# Editing a nanobody against a Burkholderia DUF2185 protein

The target, a DUF2185 domain-containing protein from Burkholderia (possibly just one domain of it): MATREWPFPDPQNVAVIADKRILQGQDWIAYVSHDRDDGMWQFHANRTEPLNENDASVVSLKNVTDIDSTVFALSNLPVGWHAWRSSRNSEWKTAENKDC

The starting nanobody: QVQLVESGGGLVQPGGSLRLSCAASGFTSDFFLVNWYRQVPGQGLEWVTSIAYSGTTFYADSVKGRFTVSRDNPKSTVSLQMNSLKPEDTGVYYCMAFFSGDLLKPHWGQGTQVTVSS

A model of the two together, with the target as the first chain:
């Protein structure tokens, strides 16, 4: 139906970092991190290069979920974990991010 | 080496105002994103407000309308104007920043105490 309860522990309006291509509808979310040191969420497209400031934007977490509701499956992803998938239709794989 | 320093904390009565500053030194890049968090003793960090490189601002519902975040790019400083302060605003306020050139590395200040008490 039209109403979805907010499943993230983070407020809807918290600032997150997202790849501009995702926000512009030109790519899909391939990688998500829930960062250990600060609890920041980052949403990356399917890129072979690290995300840089020219490719990134700051938006609300709600903006990201409005664009791609499949990220709701990650609402319980713990701080210090990350998730990835091979296509928009693939299930998320998750693990603790030991490089954090 | 980048360092962030918060200032402007203190003791104020309910309904009062304070202006916090977060100043960066020792860096060659601009702020990409600056966040303010607060820590109440015995509780986790609570997100308060953010300001992006574009000037776009984000506020937690509990502070919206009372707090205003702004930046002064020539001074490499972000300010947090806190009006209509309440006892529940008491805590240690931290700024945290991501800088252009390294979006994977957060930088934290050491915090400034805000106490709202009659």
């Amino acid at each position: 139906m039209a109403t979805r309860e907010w499943p993230f522990p983070d407020p809807q309006n918290v600032a997150v970092i997202a790849d501009k291509r995702i926000l512009q509808g030109q790519d899909w979310i391939a990688y998500v991190s829930h960062d250990r040191d600060d609890g920041m969420w980052q949403f990356h497209a399917n890129r072979t290069e690290p995300l840089n400031e020219n490719d990134a934007s700051v938006v609300s977490l709600k903006n990201v979920t409005d664009i791609d509701s499949t990220v709701f499956a990650l609402s319980n992803l713990p701080v210090g974990w990350h998730a990835w998938r091979s296509s928009r239709n693939s299930e998320w794989k998750t693990a603790e991010n030991k490089d954090c | 080496q980048v360092q962030l320093v918060e200032s402007g904390g203190g003791l104020v009565q309910p309904g009062g105002s304070l202006r916090l500053s977060c100043a960066a030194s020792g860096f060659t890049s601009d702020f990409f994103l600056v966040n303010w968090y607060r820590q109440v003793p015995g509780q986790g960090l609570e997100w308060v407000t953010s300001i992006a490189y574009s000037g776009t601002t984000f506020y937690a519902d509990s502070v919206k309308g009372r707090f205003t975040v702004s930046r002064d790019n020539p001074k490499s400083t972000v300010s947090l104007q806190m009006n209509s302060l309440k006892p529940e605003d008491t805590g240690v306020y931290y700024c945290m920043a991501f800088f252009s050139g390294d979006l994977l590395k957060p930088h934290w200040g050491q915090g400034t105490q805000v106490t709202v008490s009659s």

The site combines a strand surface, including target Ala15, Ile17, Met40, Gln42 and Val58, with loops carrying Asn13 and the acidic Asp38 and Glu53. The binder's Phe32, Leu33 and Phe58 cover the strands, while CDR3 reaches both of those acids. Numbering is sequential along each chain and follows no antibody scheme.

All structures and changes in binding here are computed, and none has been checked by experiment. Each design is built on and compared with the best so far, the incumbent.

## Design 1: p.Leu103Ile

As a result of p.Leu103Ile, the binder is predicted to gain affinity. In CDR3, Leu103 touches target Glu53 and makes a backbone hydrogen bond to Gln42. Isoleucine gives up that bond but lies against both Asn52 and Glu53, while binder Leu104 settles against Gln42. A side chain that branches close to the backbone may fit this target loop better. The edit is carried forward.

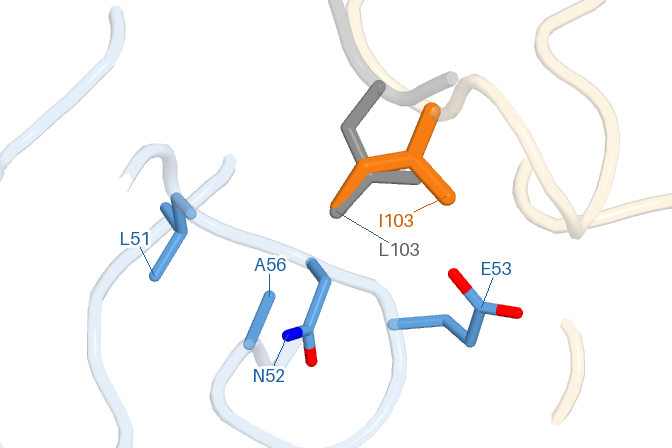
Position 103 with the old leucine in gray, the new isoleucine in orange, and target Leu51, Asn52, Glu53 and Ala56 in blue. Throughout, dashed lines are the polar contacts of just the one model drawn; a bond that most other predictions lack is treated as absent in the text.

## Design 2: p.Tyr53Ser/p.Leu104Thr

For this variant, predicted affinity rises relative to the incumbent. Both edits trim contacts: CDR2 Tyr53 rests on target Val58, whereas serine has no lasting partner, and CDR3 Leu104 meets Ile17 and Gln42, whereas threonine only grazes Gln42. Binder Ser100 picks up a contact with Glu53. Less bulk may let the loops seat better, but the contacts don't really explain the gain, and neither edit can be credited alone. Both are kept.

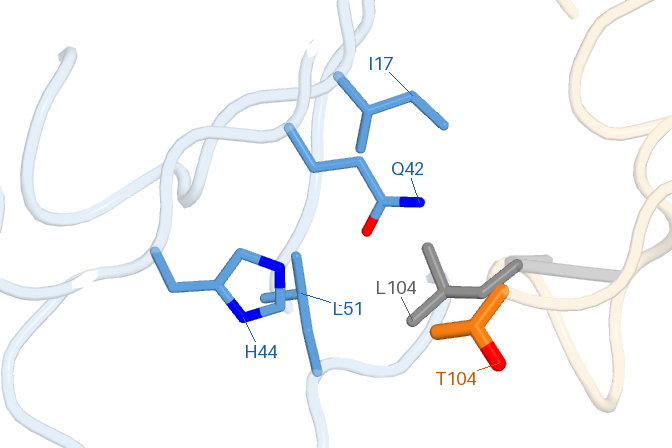
The p.Leu104Thr edit near target Ile17, Gln42, His44 and Leu51.

## Design 3: p.Leu33His/p.Pro106Leu

With these edits, the complex is expected to be far less stable. In the incumbent, CDR1 Leu33 covers target Ile17, Met40 and Val58, and CDR3 Pro106 sits against Asp38. The variant cannot be placed reliably, so its contacts are unknown. A polar histidine could be costly on that greasy patch, and losing proline could loosen CDR3. Either might be responsible, and both are dropped.

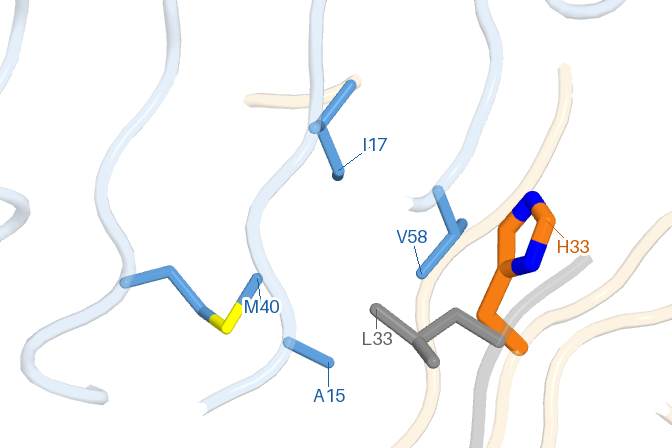
The p.Leu33His edit, overlaid on the earlier design's pose, with target Ala15, Ile17, Met40 and Val58.

## Design 4: p.Phe32Leu

This edit causes a large loss of predicted affinity. The CDR1 phenylalanine spans target Ile17, Glu53, Ala56 and Val58, but leucine reaches only Ile17 and Val58. Binder Leu33 also trades Ile17 for Ala15, Gly101 loses its backbone hydrogen bond to Glu53, and Ile103 leaves Asn52. The broad ring seems to tie the strands to the Glu53 loop in a way that a smaller hydrophobe cannot. Phe32 stays.

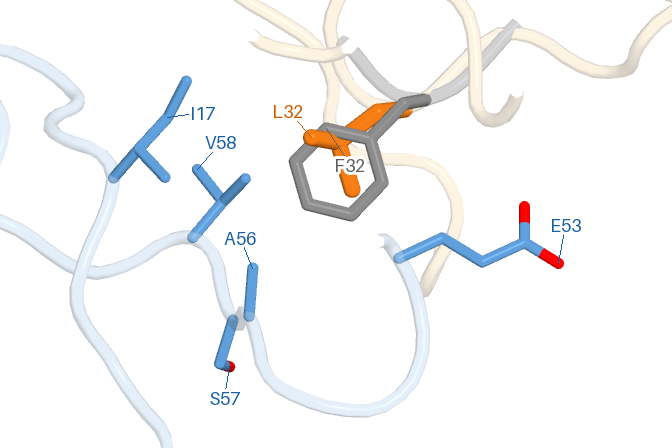
The p.Phe32Leu edit among target Ile17, Glu53, Ala56, Ser57 and Val58.

## Design 5: p.Ile103Val

For the valine variant, computed affinity stays about level. Val103 retains target Asn52 and Glu53 and also touches Leu51. Elsewhere, binder Phe32 and Gly101 disengage from Glu53, and Leu33 from Met40. Valine shares isoleucine's early branch, which may be why it serves as well. With no gain, the incumbent keeps Ile103.

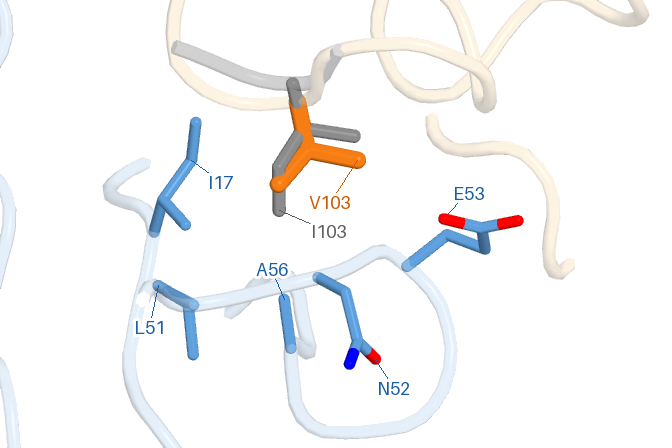
The p.Ile103Val edit beside target Ile17, Leu51, Asn52, Glu53 and Ala56.

## Design 6: p.Tyr59Leu

Assuming the binder acquires p.Tyr59Leu, the modelled complex is about as stable as before. This CDR2 residue bonds to target Asn13 through its backbone, and leucine does so just as tyrosine does, suggesting that the ring contributes little. The edit is not adopted.

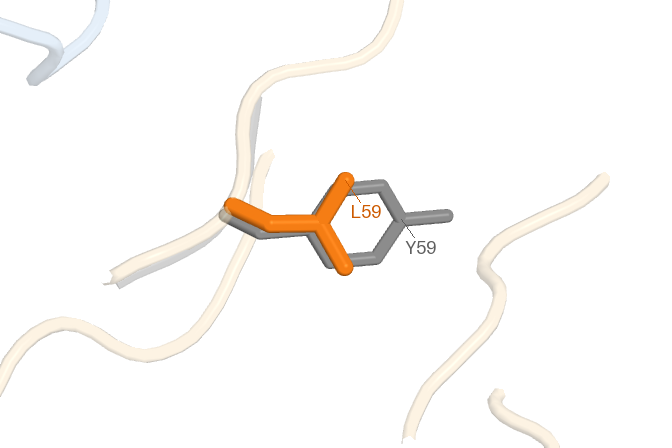
The p.Tyr59Leu edit, with no target residue close enough to be drawn.

## Design 7: p.Gly101Asn

Predicted affinity is neither gained nor lost through p.Gly101Asn. The CDR3 glycine's backbone hydrogen bond to target Glu53 disappears, and asparagine finds no consistent contact. That bond appears dispensable, perhaps because water can satisfy the same groups. The incumbent stands.

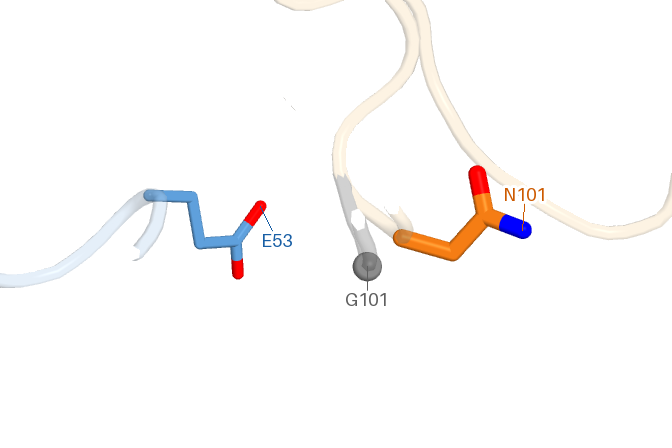
The p.Gly101Asn edit near target Glu53.

## Design 8: p.Phe98Lys

For the lysine variant, predicted affinity rises. In CDR3, Phe98 lies against target Ile17 and Met40, whereas Lys98 forms a salt bridge with Asp38. Binder Pro106 now touches Asp37, framework Trp108 hydrogen-bonds to the Asp37 backbone, and Thr104 rests against Gln42, although Leu33 loses Ile17.

Target Asp35, Asp37 and Asp38 make this edge of the site acidic, so a positive charge on a flexible chain plausibly offers more than the ring's hydrophobic contact. This design becomes the incumbent.

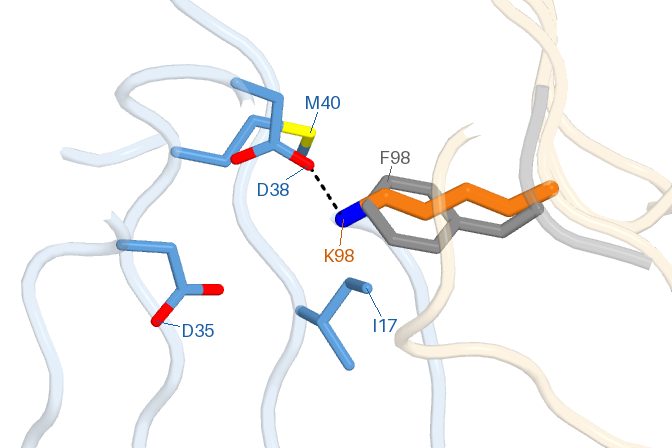
The p.Phe98Lys edit with target Ile17, Asp35, Asp38 and Met40.

## Design 9: p.Ser50Thr

With p.Ser50Thr, the complex is predicted to be about as stable as before. CDR2 Ser50 only brushes target Ala15. Threonine, with its extra methyl, makes fuller contact, and binder Leu33 regains Ile17. The added packing is apparently too modest to matter, so Ser50 remains.

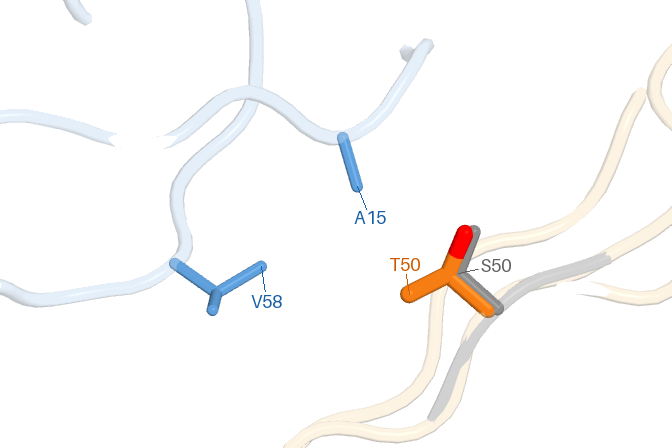
The p.Ser50Thr edit next to target Ala15 and Val58.

## Design 10: p.Lys98Tyr/p.Gly101Asn

Together these edits cost predicted affinity. Tyr98 touches target Ile17 and Met40 and replaces the Asp38 salt bridge with a hydrogen bond, while Asn101 again lacks the bond to Glu53. Binder Leu33 swaps Met40 for Ile17, Thr104 leaves Gln42, and Pro106 leaves Asp37. Since p.Gly101Asn was neutral earlier, position 98 is the likelier cause. Neither edit is kept.

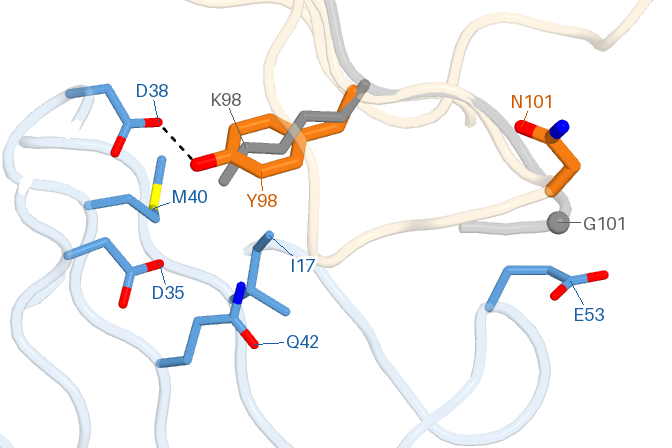
The p.Lys98Tyr/p.Gly101Asn edits with target Ile17, Asp35, Asp38, Met40, Gln42 and Glu53.

## Design 11: p.Lys98Tyr

For the tyrosine edit alone, computed affinity falls. Tyr98 makes the same contacts as in the preceding design, with the same shifts at binder Leu33, Thr104 and Pro106, and Trp108 now also leans on target Asp37. This edit is therefore enough to produce a loss. A ring and a neutral hydrogen bond to Asp38 seem a poor substitute for charge pairing, and Lys98 stays.

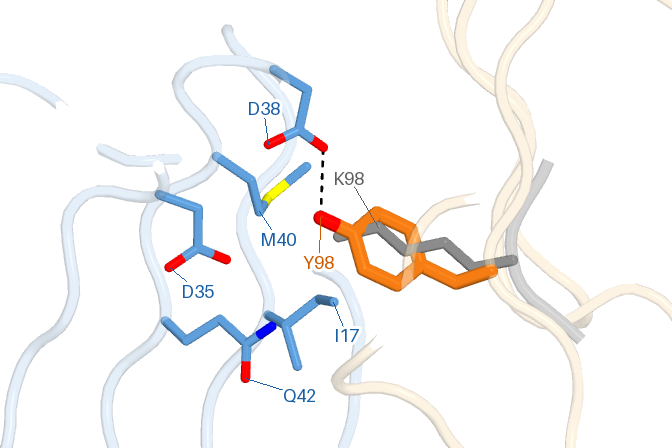
The p.Lys98Tyr edit with target Ile17, Asp35, Asp38, Met40 and Gln42.

## Design 12: p.Ile103Arg

Assuming the binder acquires p.Ile103Arg, the modelled complex is less stable. In the current incumbent, Ile103 nestles against target Leu51, Asn52 and Glu53. Arginine keeps only Glu53 of these and hydrogen-bonds to the backbones of Glu53 and Ala56, without forming a salt bridge. Binder Phe32, Ser100 and Gly101 all lose Glu53. The long, charged chain probably disturbs a spot suited to a compact hydrophobe, so a nearby acid does not guarantee a return on positive charge. Ile103 is retained.

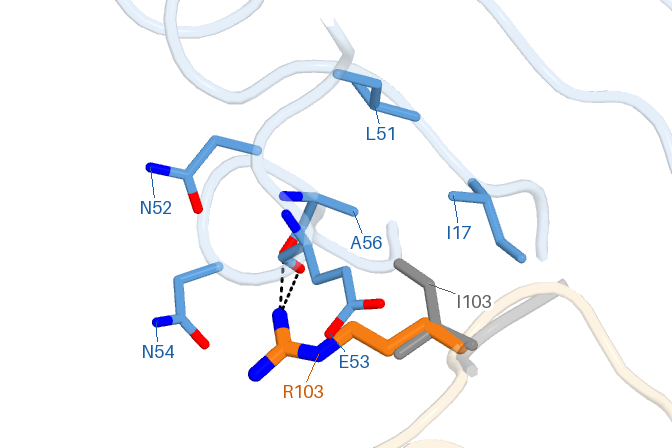
The p.Ile103Arg edit among target Ile17, Leu51, Asn52, Glu53, Asn54 and Ala56.

## Design 13: p.Thr104Gln

The p.Thr104Gln edit leaves predicted affinity essentially unchanged. Threonine rests against target Gln42, while glutamine hydrogen-bonds to Gln42 and the Leu51 backbone, and binder Ile103 loses Leu51. The new bonds may only repay that lost contact and the cost of shedding water. Thr104 stays.

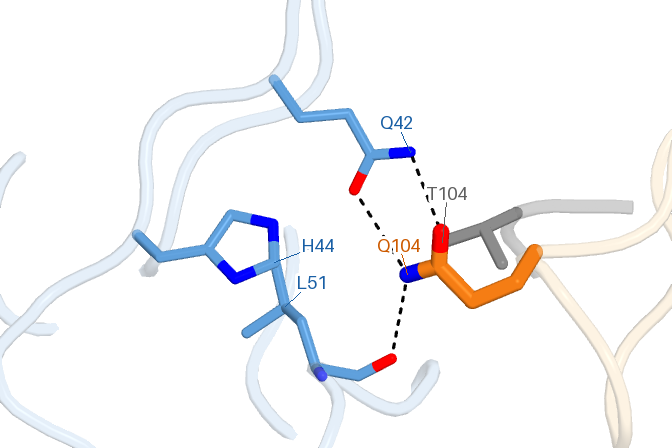
The p.Thr104Gln edit near target Gln42, His44 and Leu51.

## Design 14: p.Ile103Val/p.Pro106Ile

For this pair, predicted affinity falls sharply. Val103 keeps target Asn52 and Glu53 but misses Leu51, and Ile106 touches Asp37 and Asp38 as proline does. However, binder Met96 loses Asp38, Thr104 loses Gln42, and Trp108 loses its bond to the Asp37 backbone.

Valine was tolerated on an earlier incumbent, so suspicion falls on replacing proline, whose ring may hold CDR3 in shape. That would also fit design 3, though neither design isolates position 106. Both edits are discarded.

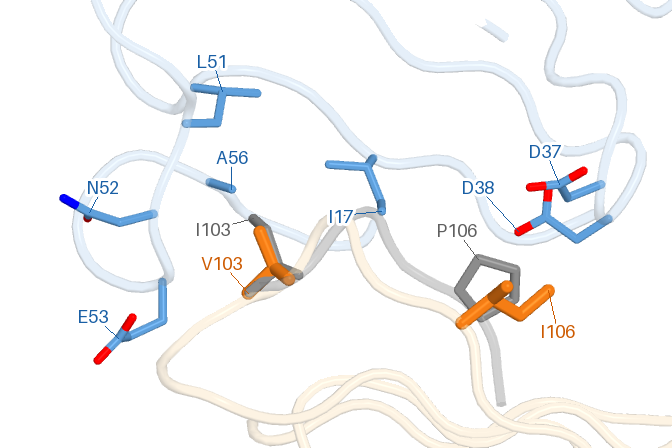
The p.Ile103Val/p.Pro106Ile edits with target Ile17, Asp37, Asp38, Leu51, Asn52, Glu53 and Ala56.

## Design 15: p.Phe32Tyr/p.Lys98Asn

With these edits, the complex is expected to be much less stable. Tyr32 retains target Glu53 and Val58 and hydrogen-bonds to the Ala56 backbone, but loses Ile17. The short, neutral Asn98 hardly reaches Asp38, so the salt bridge is gone. Binder Ile103 also leaves Leu51, and Pro106 leaves Asp37. Lost charge and a displaced ring could both contribute, and their shares cannot be separated. Neither edit is adopted.

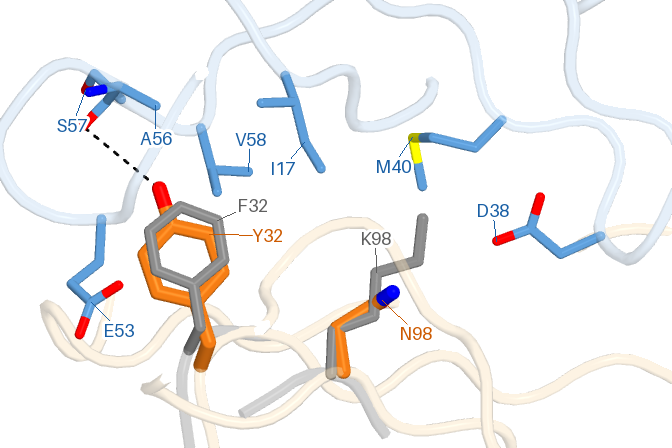
The p.Phe32Tyr/p.Lys98Asn edits with target Ile17, Asp38, Met40, Glu53, Ala56, Ser57 and Val58.

## Design 16: p.Tyr59Gly

As a result of p.Tyr59Gly, predicted affinity is neither gained nor lost. The backbone hydrogen bond to target Asn13 survives even without a side chain, although binder Trp108 loses its bond to Asp37. As with leucine, the main chain appears to do the work here. The incumbent is unchanged.

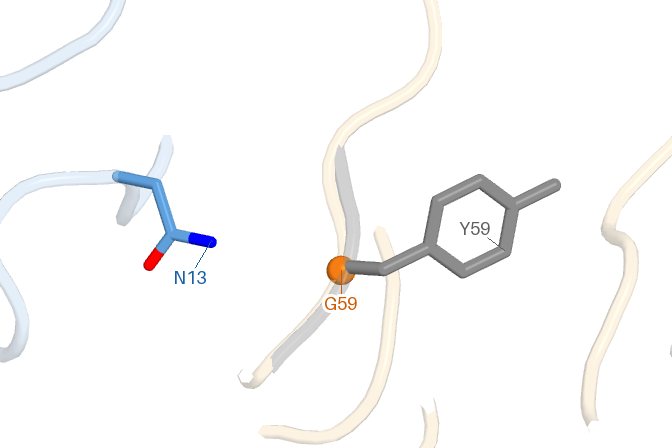
The p.Tyr59Gly edit near target Asn13.

## The final design and what the target wants

The best overall is design 8, carrying p.Tyr53Ser/p.Phe98Lys/p.Leu103Ile/p.Leu104Thr. It is predicted to bind far better than the starting nanobody, with a confidently modelled interface.

Final sequence: QVQLVESGGGLVQPGGSLRLSCAASGFTSDFFLVNWYRQVPGQGLEWVTSIASSGTTFYADSVKGRFTVSRDNPKSTVSLQMNSLKPEDTGVYYCMAKFSGDITKPHWGQGTQVTVSS

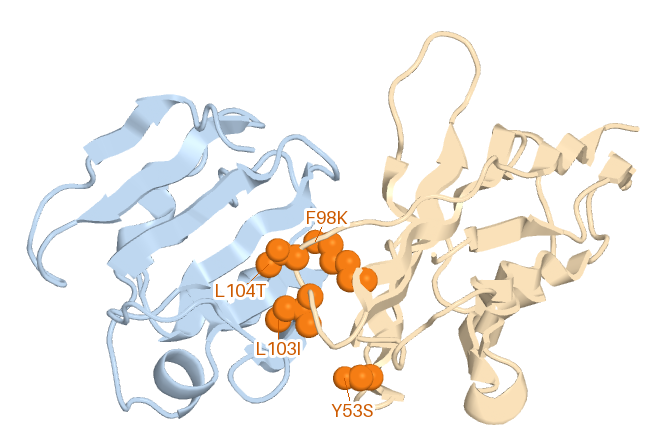
The final complex, with the target in pale blue, the binder in pale orange and the side chains that differ from the start as orange spheres.

Over the target's strands, the predictions favor hydrophobic cover: phenylalanine at binder position 32 for Ile17, Ala56 and Val58, and probably leucine at 33 for Met40 and Val58. Binder Trp47, against Pro11, Asn13 and Val14, and Phe58, against Ala15 and Val58 through Ser60, extend the interface, though neither is tested by an edit.

At the acidic loop, they favor lysine at 98 to pair with target Asp38, surrounded by binder Tyr37, Met96, Pro106 and Trp108. Against target Leu51 through Glu53, position 103 does best with a compact, beta-branched hydrophobe, isoleucine or valine. Position 104 accepts threonine or glutamine beside Gln42, and positions 50, 59 and 101 tolerate the substitutions tried.

The predictions argue against shrinking Phe32, giving up the charge at 98 or putting arginine at 103, and more tentatively against replacing Leu33 or Pro106. Extra hydrogen bonds bring no predicted gain where they come at the expense of close packing or the salt bridge.